Biochemist: A lysine stands out on one strand of this site, paired with acidic side chains from the antibody. The target is dodecin from Halobacteria, and the binder is an Fv, numbered sequentially along each chain.

Target: MGETIKVIELVGTSTDSWEDAAQNALNDADELLENLSGIEIESQTADIEDGQIERYKTTVHVAFALQDR

Starting design: VH: QVQLPESGPRLVKPSETLSLTCSVSGEPMSKGIILWTWIRQHPGKGLEWIGNIFVNGITRYSPSLKTRLTISIDTSKNQFYLRLNSATAADTAVYYCARDGGEDDDGSIIYEGMNVWGQGTTVTVSS VL: DIVMTQSPLSLPVTPGEPASISCRSSQSLQNFAGSNELDWYLQKPGQSPQLLIYLASIRFSGVPDRFSGSGSGTYFTLKISRVEAEDVGVYYCMQDLKTPHTFGQGTKVEIK

Computed backbone of the complex, before any changes:
Amino acid sequence: MGETIKVIELVGTSTDSWEDAAQNALNDADELLENLSGIEIESQTADIEDGQIERYKTTVHVAFALQDR
Amino acid sequence: QVQLPESGPRLVKPSETLSLTCSVSGEPMSKGIILWTWIRQHPGKGLEWIGNIFVNGITRYSPSLKTRLTISIDTSKNQFYLRLNSATAADTAVYYCARDGGEDDDGSIIYEGMNVWGQGTTVTVSS
Amino acid sequence: DIVMTQSPLSLPVTPGEPASISCRSSQSLQNFAGSNELDWYLQKPGQSPQLLIYLASIRFSGVPDRFSGSGSGTYFTLKISRVEAEDVGVYYCMQDLKTPHTFGQGTKVEIK
Repeated sequence: MGETIKVIELVGTSTDSWEDAAQNALNDADELLENLSGIEIESQTADIEDGQIERYKTTVHVAFALQDR
Repeated sequence: QVQLPESGPRLVKPSETLSLTCSVSGEPMSKGIILWTWIRQHPGKGLEWIGNIFVNGITRYSPSLKTRLTISIDTSKNQFYLRLNSATAADTAVYYCARDGGEDDDGSIIYEGMNVWGQGTTVTVSS
Repeated sequence: DIVMTQSPLSLPVTPGEPASISCRSSQSLQNFAGSNELDWYLQKPGQSPQLLIYLASIRFSGVPDRFSGSGSGTYFTLKISRVEAEDVGVYYCMQDLKTPHTFGQGTKVEIK
């Protein structure tokens, strides 16, 4: 078995927080990939309307081991 | 078999908008986590990454093009698009769309680089 | 931006001979999990690019085993153990670590 770890970039969104946005991105990855081992936060941004944050956006890099090869 | 033909006008006048369509066939775009990507190649030169879009509409753009660039997706038409405003002669290139990610023959999701490319379409920006 | 530099830019070969192409990056391509985000593409004459190698050393499905990739950090090599006529074209390395993703200038491999 190889020890090769691929990292993919995903963006999650949330009306609640940057942390929830990151979790949403991770949930998407978890549905499609196996052997997830970590995330790295690349950026946190937000859409603003009327002086309020409307939507949190968290860009993550998700690490997973290659398999099914 | 997944195919990604590009289409759009071959001649664009300076200051006008360059608009291209990538039509995805052989799989629905709404399936999985896939980065739908635009790449270009200037005459006699190498490859340049332009940007990409996730199926959820989130984009990443090359910083050098970001102020003029829009990439969008319409999953109901199974298409994604490139729009580059204020075209100049420097935008003359062959434009490719590509898929990063996807499914193999047994339905497993793959993330192995840009594994499917369109045939390319030449766009000339000239008076 | 991460600058990718290929060498040589032109590589005439005789069929059956080995070929080697190098790619250097201005920054380490090792991701936070320790893998190197470097891909190799081939653009045959008149064709779109095609994926050969990803993560520095893993052959994409269907790529002949005469192609091999190696390297880490900032220096990477693509080798063709015995060049065949169908291998002619322009080879590109690309870093997949950070946006904007960037390509090397290309190495033109041709039969002399």

Structural biologist: That is target Lys6, which forms salt bridges with light-chain Glu37 and Asp96. Every structure and every verdict on binding here comes from computation, not measurement.

Biochemist: Do light-chain F32L and I58M make it a better binder?

Structural biologist: No, it is predicted to be worse. Light-chain Phe32, in CDR-L1, lies against target Val7, Gly38, Ile39, Glu40, His61 and Ala63, while light-chain Ile58 only grazes target Thr4. The variant has no reliable modelled pose. Leucine may cover that broad patch less well than a flat ring, though the mutations aren't separated.

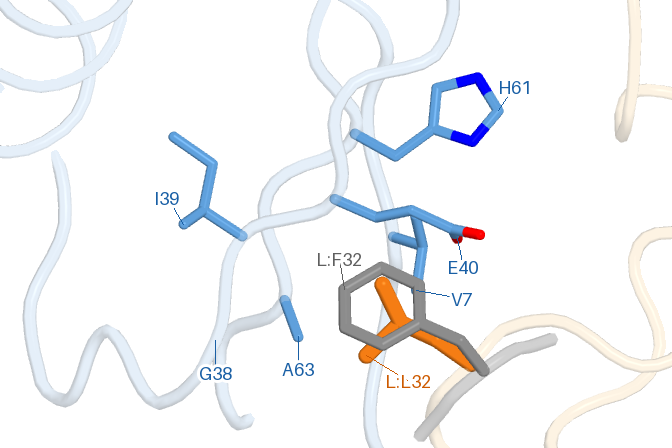
Light-chain F32L, with the old side chain gray, the new one orange and target residues, including Val7, Ile39 and His61, blue. In every panel, a dashed line is a polar contact in that particular model; the text follows the consensus of the predictions, so the two can differ.

Biochemist: Could light-chain L55F and I58T give a tighter hold?

Structural biologist: No, the predicted hold is looser, so the starting design stays. Both original CDR-L2 residues sit by target Thr4, the leucine more snugly. One position gains bulk and the other polarity, but without a dependable structure I can't blame either.

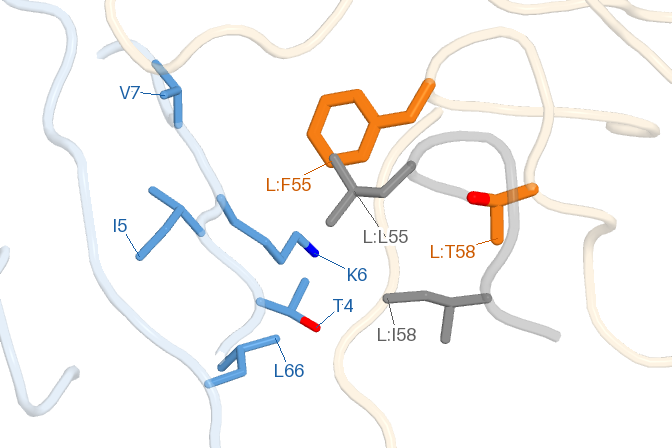
Light-chain L55F and I58T beside target Thr4, Lys6 and Leu66.

Biochemist: How do heavy-chain I109P and E112D affect the bound state?

Structural biologist: It is predicted to be stabilised, and both mutations carry forward. Heavy-chain Ile109 brushes target Leu32 and Arg69, whereas the proline makes no lasting contact, and neither acid at 112 does. Proline might restrict the shape of CDR-H3, but the contacts don't explain the gain.

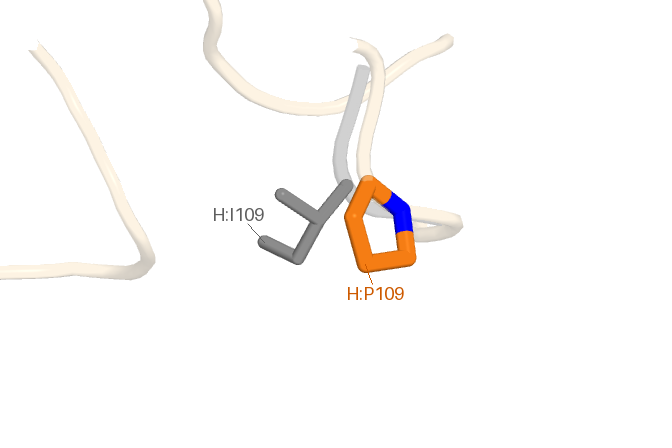
Heavy-chain I109P, with the old binder laid onto the new pose and no target residue near enough to draw.

Biochemist: Which binds more tightly, a variant with heavy-chain I58N and light-chain F32L, or the best design so far?

Structural biologist: The best design so far, by a wide predicted margin. Heavy-chain Ile58, in CDR-H2, rests on Asp28 of the target helix. The variant makes that position polar and removes the light-chain ring, plausibly weakening packing in both places, and it can't be placed with confidence.

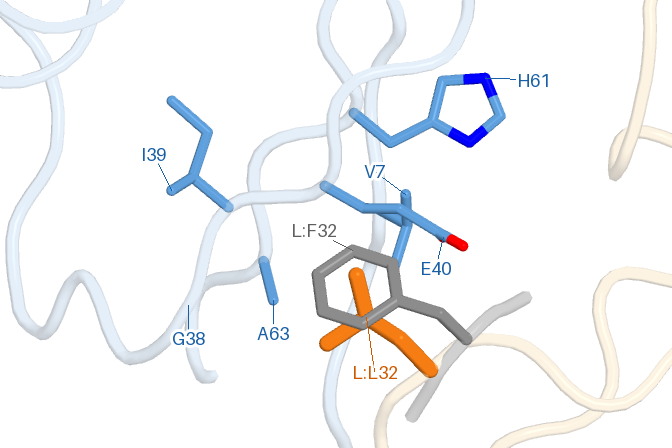
Light-chain F32L among target Val7, Gly38, Glu40 and His61.

Biochemist: Do light-chain K98R and T99Y improve the binder?

Structural biologist: No, it is computed to be far worse. In CDR-L3, light-chain Lys98 forms a salt bridge with target Glu42 and leans on His61, and light-chain Thr99 hydrogen-bonds to target Glu9. No trustworthy pose emerges. Arginine keeps the charge, so I suspect its shape or the bulk of tyrosine.

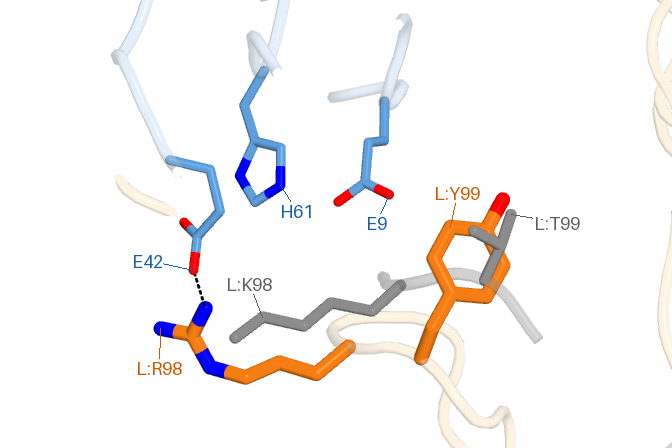
Light-chain K98R and T99Y with target Glu9, Glu42 and His61.

Biochemist: Could light-chain F32Q and E37Q tighten the hold?

Structural biologist: No, the modelled hold is much looser, with no convincing pose. Light-chain Glu37 pairs with target Lys6 and hydrogen-bonds to the Val7 backbone. Glutamine there drops the charge, while at light-chain 32 it replaces a well-packed ring with a flexible polar chain. Their shares of the loss are unknown.

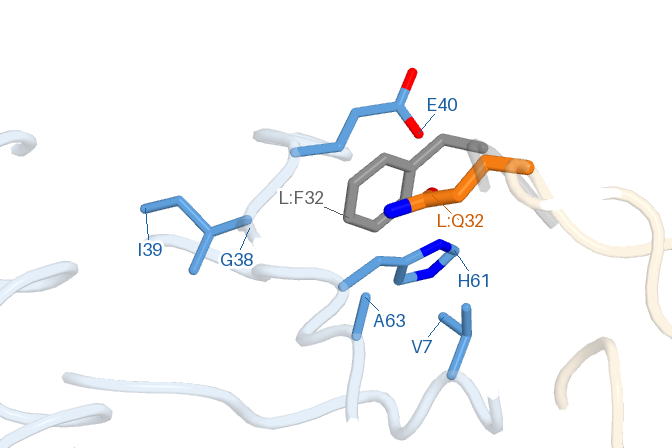
Light-chain F32Q against target Val7, Ile39, His61 and Ala63.

Biochemist: How would you characterise the impact of light-chain N31E and Y54Q?

Structural biologist: The bound state is predicted to be destabilised. Light-chain Asn31 hydrogen-bonds to the backbone of target Ile5; glutamate keeps the packing on target Val7 but loses that bond, perhaps because it cannot donate one. Light-chain Tyr54, in the framework, skims target Leu66, and glutamine doesn't. The pose also shifts: heavy-chain Tyr111 trades target Phe64 for Thr4, and heavy-chain Asp112 gains a salt bridge to target Lys6.

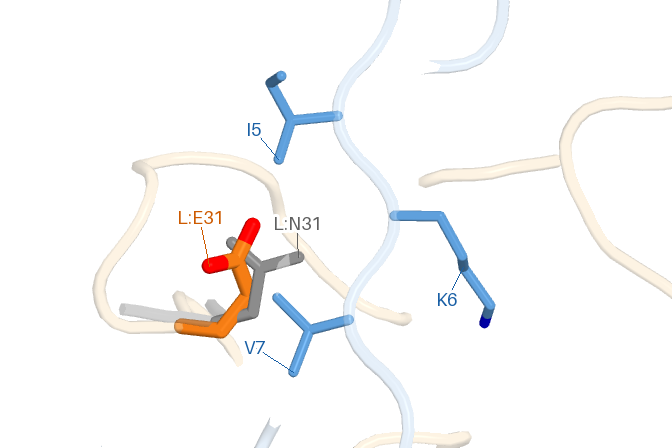
Light-chain N31E beside target Ile5, Lys6 and Val7.

Biochemist: Compare heavy-chain P109E plus light-chain L97T with the best design so far. Which binds more tightly?

Structural biologist: The best design so far is expected to. Heavy-chain Pro109 has no persistent target contact, while light-chain Leu97 rests against target His61. A floppier CDR-H3 or poorer cover of the histidine could be responsible, but the variant's placement is too uncertain to tell.

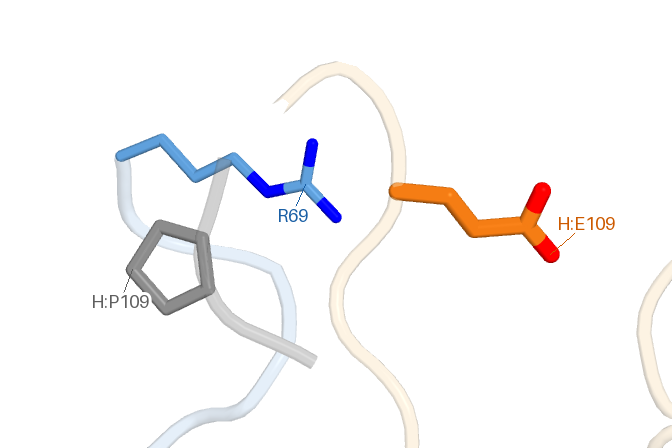
Heavy-chain P109E near target Arg69, with the variant laid onto the earlier design's pose.

Biochemist: Do light-chain Y54K and L97M make a better binder?

Structural biologist: No, a worse one in the prediction. Methionine only grazes target His61 where leucine packs against it, and lysine loses the tyrosine's faint touch on target Leu66. Branched leucine may fit the histidine better. Heavy-chain Asp112 again gains a salt bridge to target Lys6, which apparently doesn't compensate.

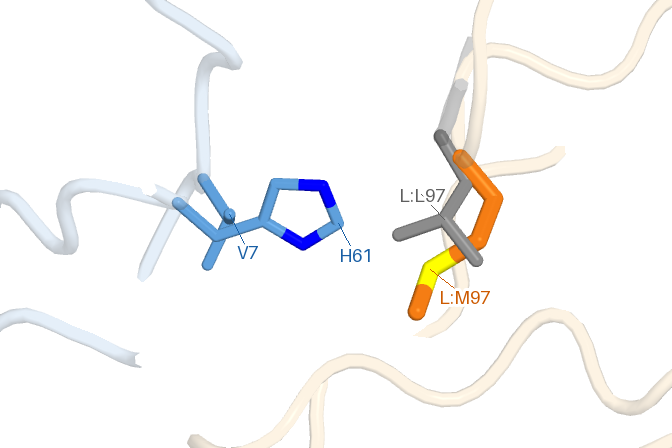
Light-chain L97M with target Val7 and His61.

Biochemist: Could heavy-chain I33V and light-chain F32V strengthen the grip?

Structural biologist: No, the predicted grip is weaker. Heavy-chain Ile33, in CDR-H1, meets target Leu32, and light-chain Phe32 covers the patch around target Val7. Valine shrinks both side chains, so lost hydrophobic packing is a reasonable guess, though there is no firm pose to check.

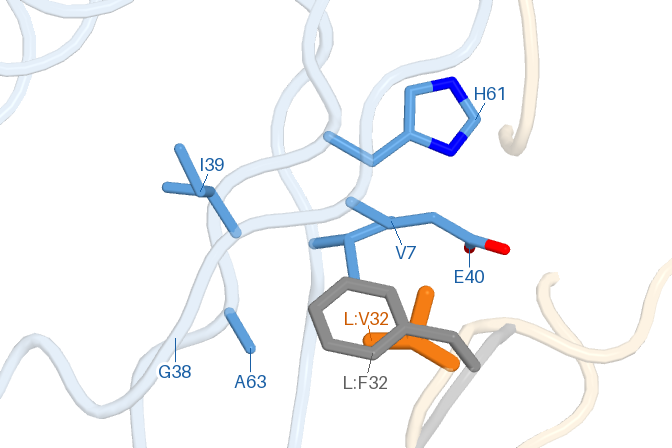
Light-chain F32V facing target Val7, Gly38, Ile39 and Ala63.

Biochemist: What do heavy-chain S108R and light-chain L55F do to the bound state?

Structural biologist: They are computed to destabilise it. The arginine reaches target Gln67 where serine has no steady partner, and phenylalanine extends the leucine's contact with target Thr4 to Ile5, Lys6 and Leu66. Both touch more of the target, so the contacts don't account for the loss.

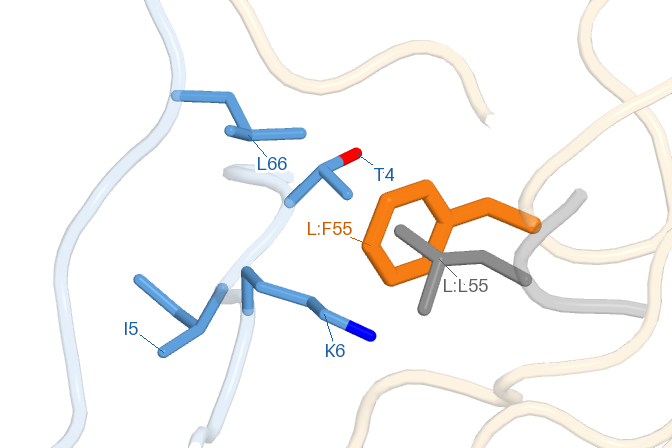
Light-chain L55F with target Thr4, Ile5, Lys6 and Leu66.

Biochemist: Which holds more tightly, the heavy-chain N56L and Y111N variant or the best design so far?

Structural biologist: The best design so far, and the predicted gap is large. Heavy-chain Asn56 sits against target Leu32, and heavy-chain Tyr111 against target Leu33 and Phe64. The new asparagine may leave that hydrophobic surface uncovered, or the new leucine may fit the helix badly. The variant has no credible pose to settle it.

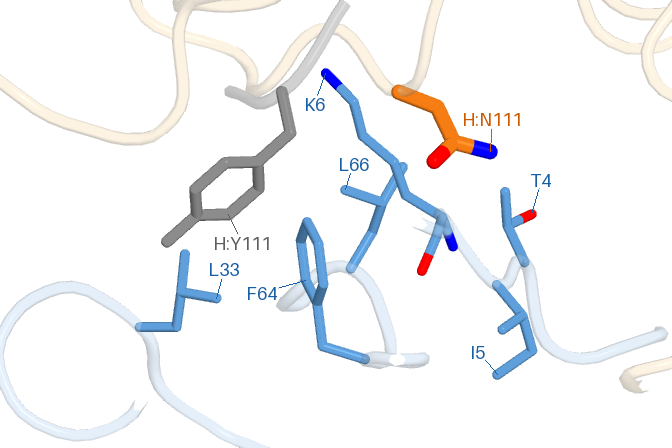
Heavy-chain Y111N near target Lys6, Leu33, Phe64 and Leu66.

Biochemist: Is the binder better with heavy-chain Y111F and light-chain F32L?

Structural biologist: No, it is predicted to be far worse, and its position is unresolved. The heavy-chain mutation keeps a ring for target Leu33 and Phe64, removing just a hydroxyl. Every variant lacking light-chain Phe32 loses ground, which points to its packing around target Val7, although that mutation never comes alone.

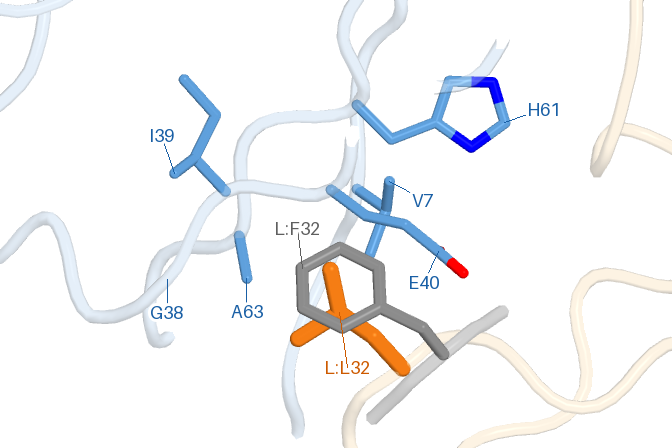
Light-chain F32L beside target Val7, Glu40, His61 and Ala63.

Biochemist: Could heavy-chain N56K and P109Q give a tighter hold?

Structural biologist: No, a much looser one is expected. Lysine puts a long, charged chain where asparagine meets target Leu32, and the nearby target acids Asp28 and Glu31 evidently don't rescue the variant. Glutamine may also relax the loop that proline constrains. With no reliable pose, both ideas remain inferences.

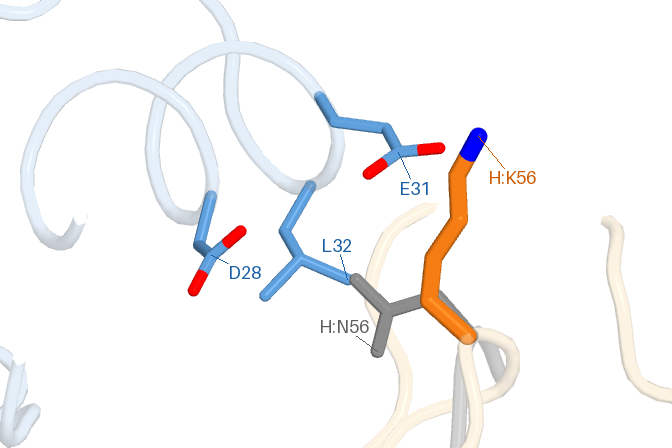
Heavy-chain N56K near target Asp28, Glu31 and Leu32, with the variant laid onto the earlier design's pose.

Biochemist: How do heavy-chain G32K and I33W affect the bound state?

Structural biologist: It is greatly stabilised in the prediction, making this the best design so far. Where glycine has no steady contact, lysine lies along target Glu31 and Leu32 and hydrogen-bonds to the Glu31 backbone. The tryptophan only brushes target Leu32 and Leu33, whereas isoleucine packs on Leu32. Elsewhere, heavy-chain Tyr111 gains a hydrogen bond to the target Glu34 backbone, the light-chain Thr99 backbone gains one to target Glu9, and heavy-chain Phe54 leaves target Leu10. A positive charge should suit this acidic helix end, but the credit belongs to the pair.

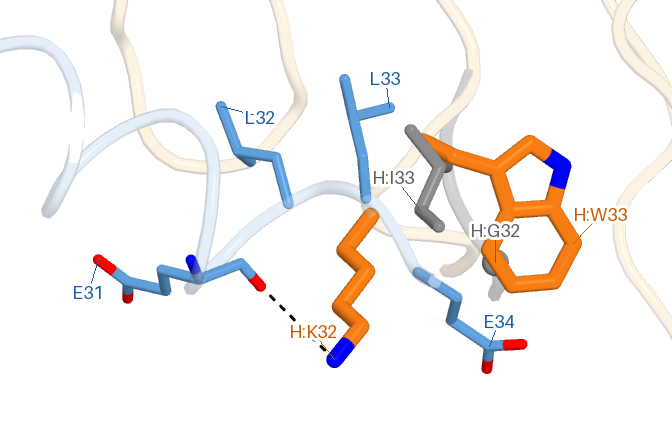
Heavy-chain I33W and G32K with target Glu31, Leu32, Leu33 and Glu34.

Biochemist: Compare that design with a variant adding heavy-chain Y111E and light-chain E37N. Which binds more tightly?

Structural biologist: The variant is predicted to, so both mutations carry forward. Heavy-chain 111 gives up target Leu33, Glu34, Phe64 and Leu66 for a salt bridge with Arg69. Heavy-chain Trp33 now packs against target Lys6, Ile8 and Leu33, suggesting that it takes over the tyrosine's hydrophobic role. Light-chain Asn37 keeps the hydrogen bond to the target Val7 backbone but no longer rests on Lys6. Meanwhile, heavy-chain Lys32 lets go of target Glu31, and heavy-chain Arg60 of target Ile8.

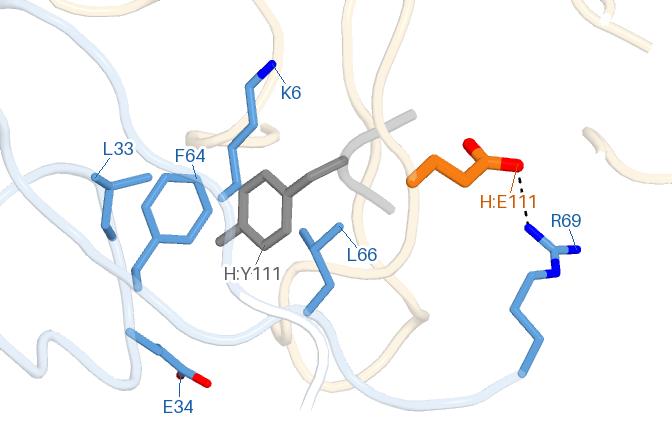
Heavy-chain Y111E with target Leu33, Glu34, Phe64 and Arg69.

Biochemist: Do light-chain N31T and I58L make this a better binder?

Structural biologist: No, predicted binding is about the same, and neither is kept. Threonine rests on target Val7 as asparagine does, and leucine, like isoleucine, hardly reaches target Thr4. These similarly sized replacements seem tolerated, although the light-chain Leu97 backbone loses its hydrogen bond to target His61.

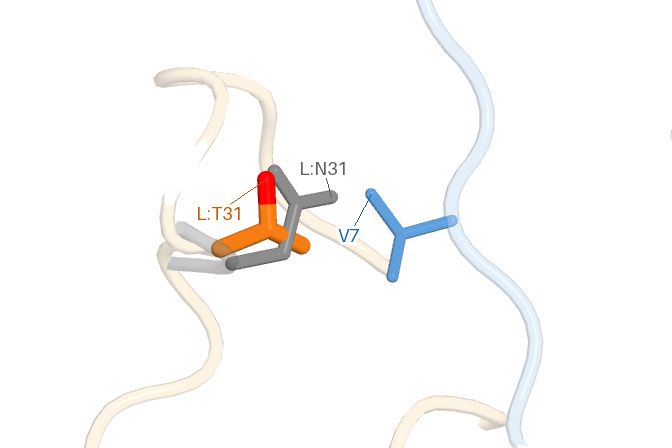
Light-chain N31T beside target Val7.

Biochemist: Could heavy-chain W33I and I110V tighten the hold?

Structural biologist: No, the computed hold is far looser. The tryptophan spans target Lys6, Ile8, Leu33 and Phe64, while isoleucine reaches only Leu33. Valine loses the contacts of heavy-chain Ile110 with target Gln67 and Arg69. Nearby, heavy-chain Ser108 leaves target Gln67, and heavy-chain Pro109 swaps its backbone hydrogen bond with Gln67 for packing and loses target Phe64. Both smaller side chains probably leave gaps.

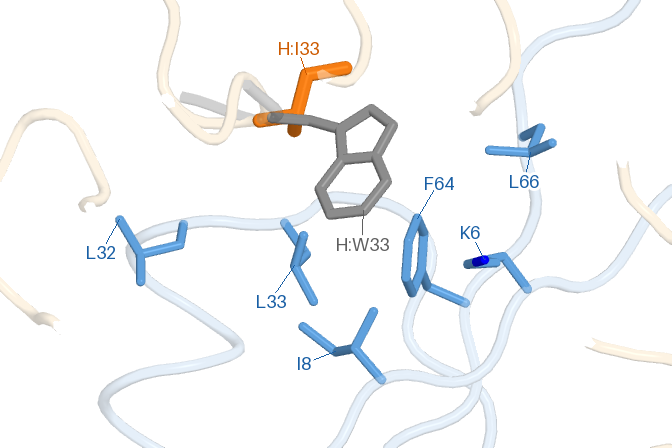
Heavy-chain W33I among target Lys6, Ile8, Leu33 and Phe64.

Biochemist: Which design comes out best overall?

Structural biologist: The one with heavy-chain G32K, I33W, I109P, Y111E and E112D, plus light-chain E37N. It is predicted to bind far better than the start, with a confidently modelled interface.

Final design: VH: QVQLPESGPRLVKPSETLSLTCSVSGEPMSKKWILWTWIRQHPGKGLEWIGNIFVNGITRYSPSLKTRLTISIDTSKNQFYLRLNSATAADTAVYYCARDGGEDDDGSPIEDGMNVWGQGTTVTVSS VL: DIVMTQSPLSLPVTPGEPASISCRSSQSLQNFAGSNNLDWYLQKPGQSPQLLIYLASIRFSGVPDRFSGSGSGTYFTLKISRVEAEDVGVYYCMQDLKTPHTFGQGTKVEIK

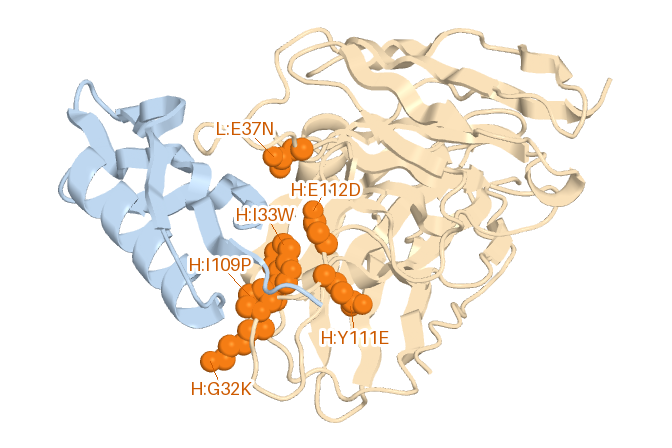
The whole final complex, with the target pale blue, the binder pale orange and side chains that differ from the start as orange spheres.

Biochemist: So what does this target want from a binder?

Structural biologist: The predictions favor large aromatic anchors: light-chain Phe32 on the strands around target Val7 and His61, and heavy-chain Trp33 across target Ile8, Leu33 and Phe64. Around them they favor matched charges, with heavy-chain Asp112 and light-chain Asp96 at target Lys6, heavy-chain Glu111 at target Arg69, and light-chain Lys98 at target Glu42.

Compact polar side chains supply hydrogen bonds: light-chain Ser35 and Asn37 to the target backbone at Ile5 and Val7, light-chain Thr99 to target Glu9, and heavy-chain Asn56 to target Glu31. Packing comes from heavy-chain Lys32 on target Leu32, heavy-chain Pro109 and Ile110 along the target's C-terminal stretch, and light-chain Leu97 on target His61.

The predictions argue against shrinking either anchor, or enlarging heavy-chain 56 or light-chain 55, 98 and 99, and added contact alone doesn't ensure a gain. Because the mutations come in pairs, each single-position preference remains an inference.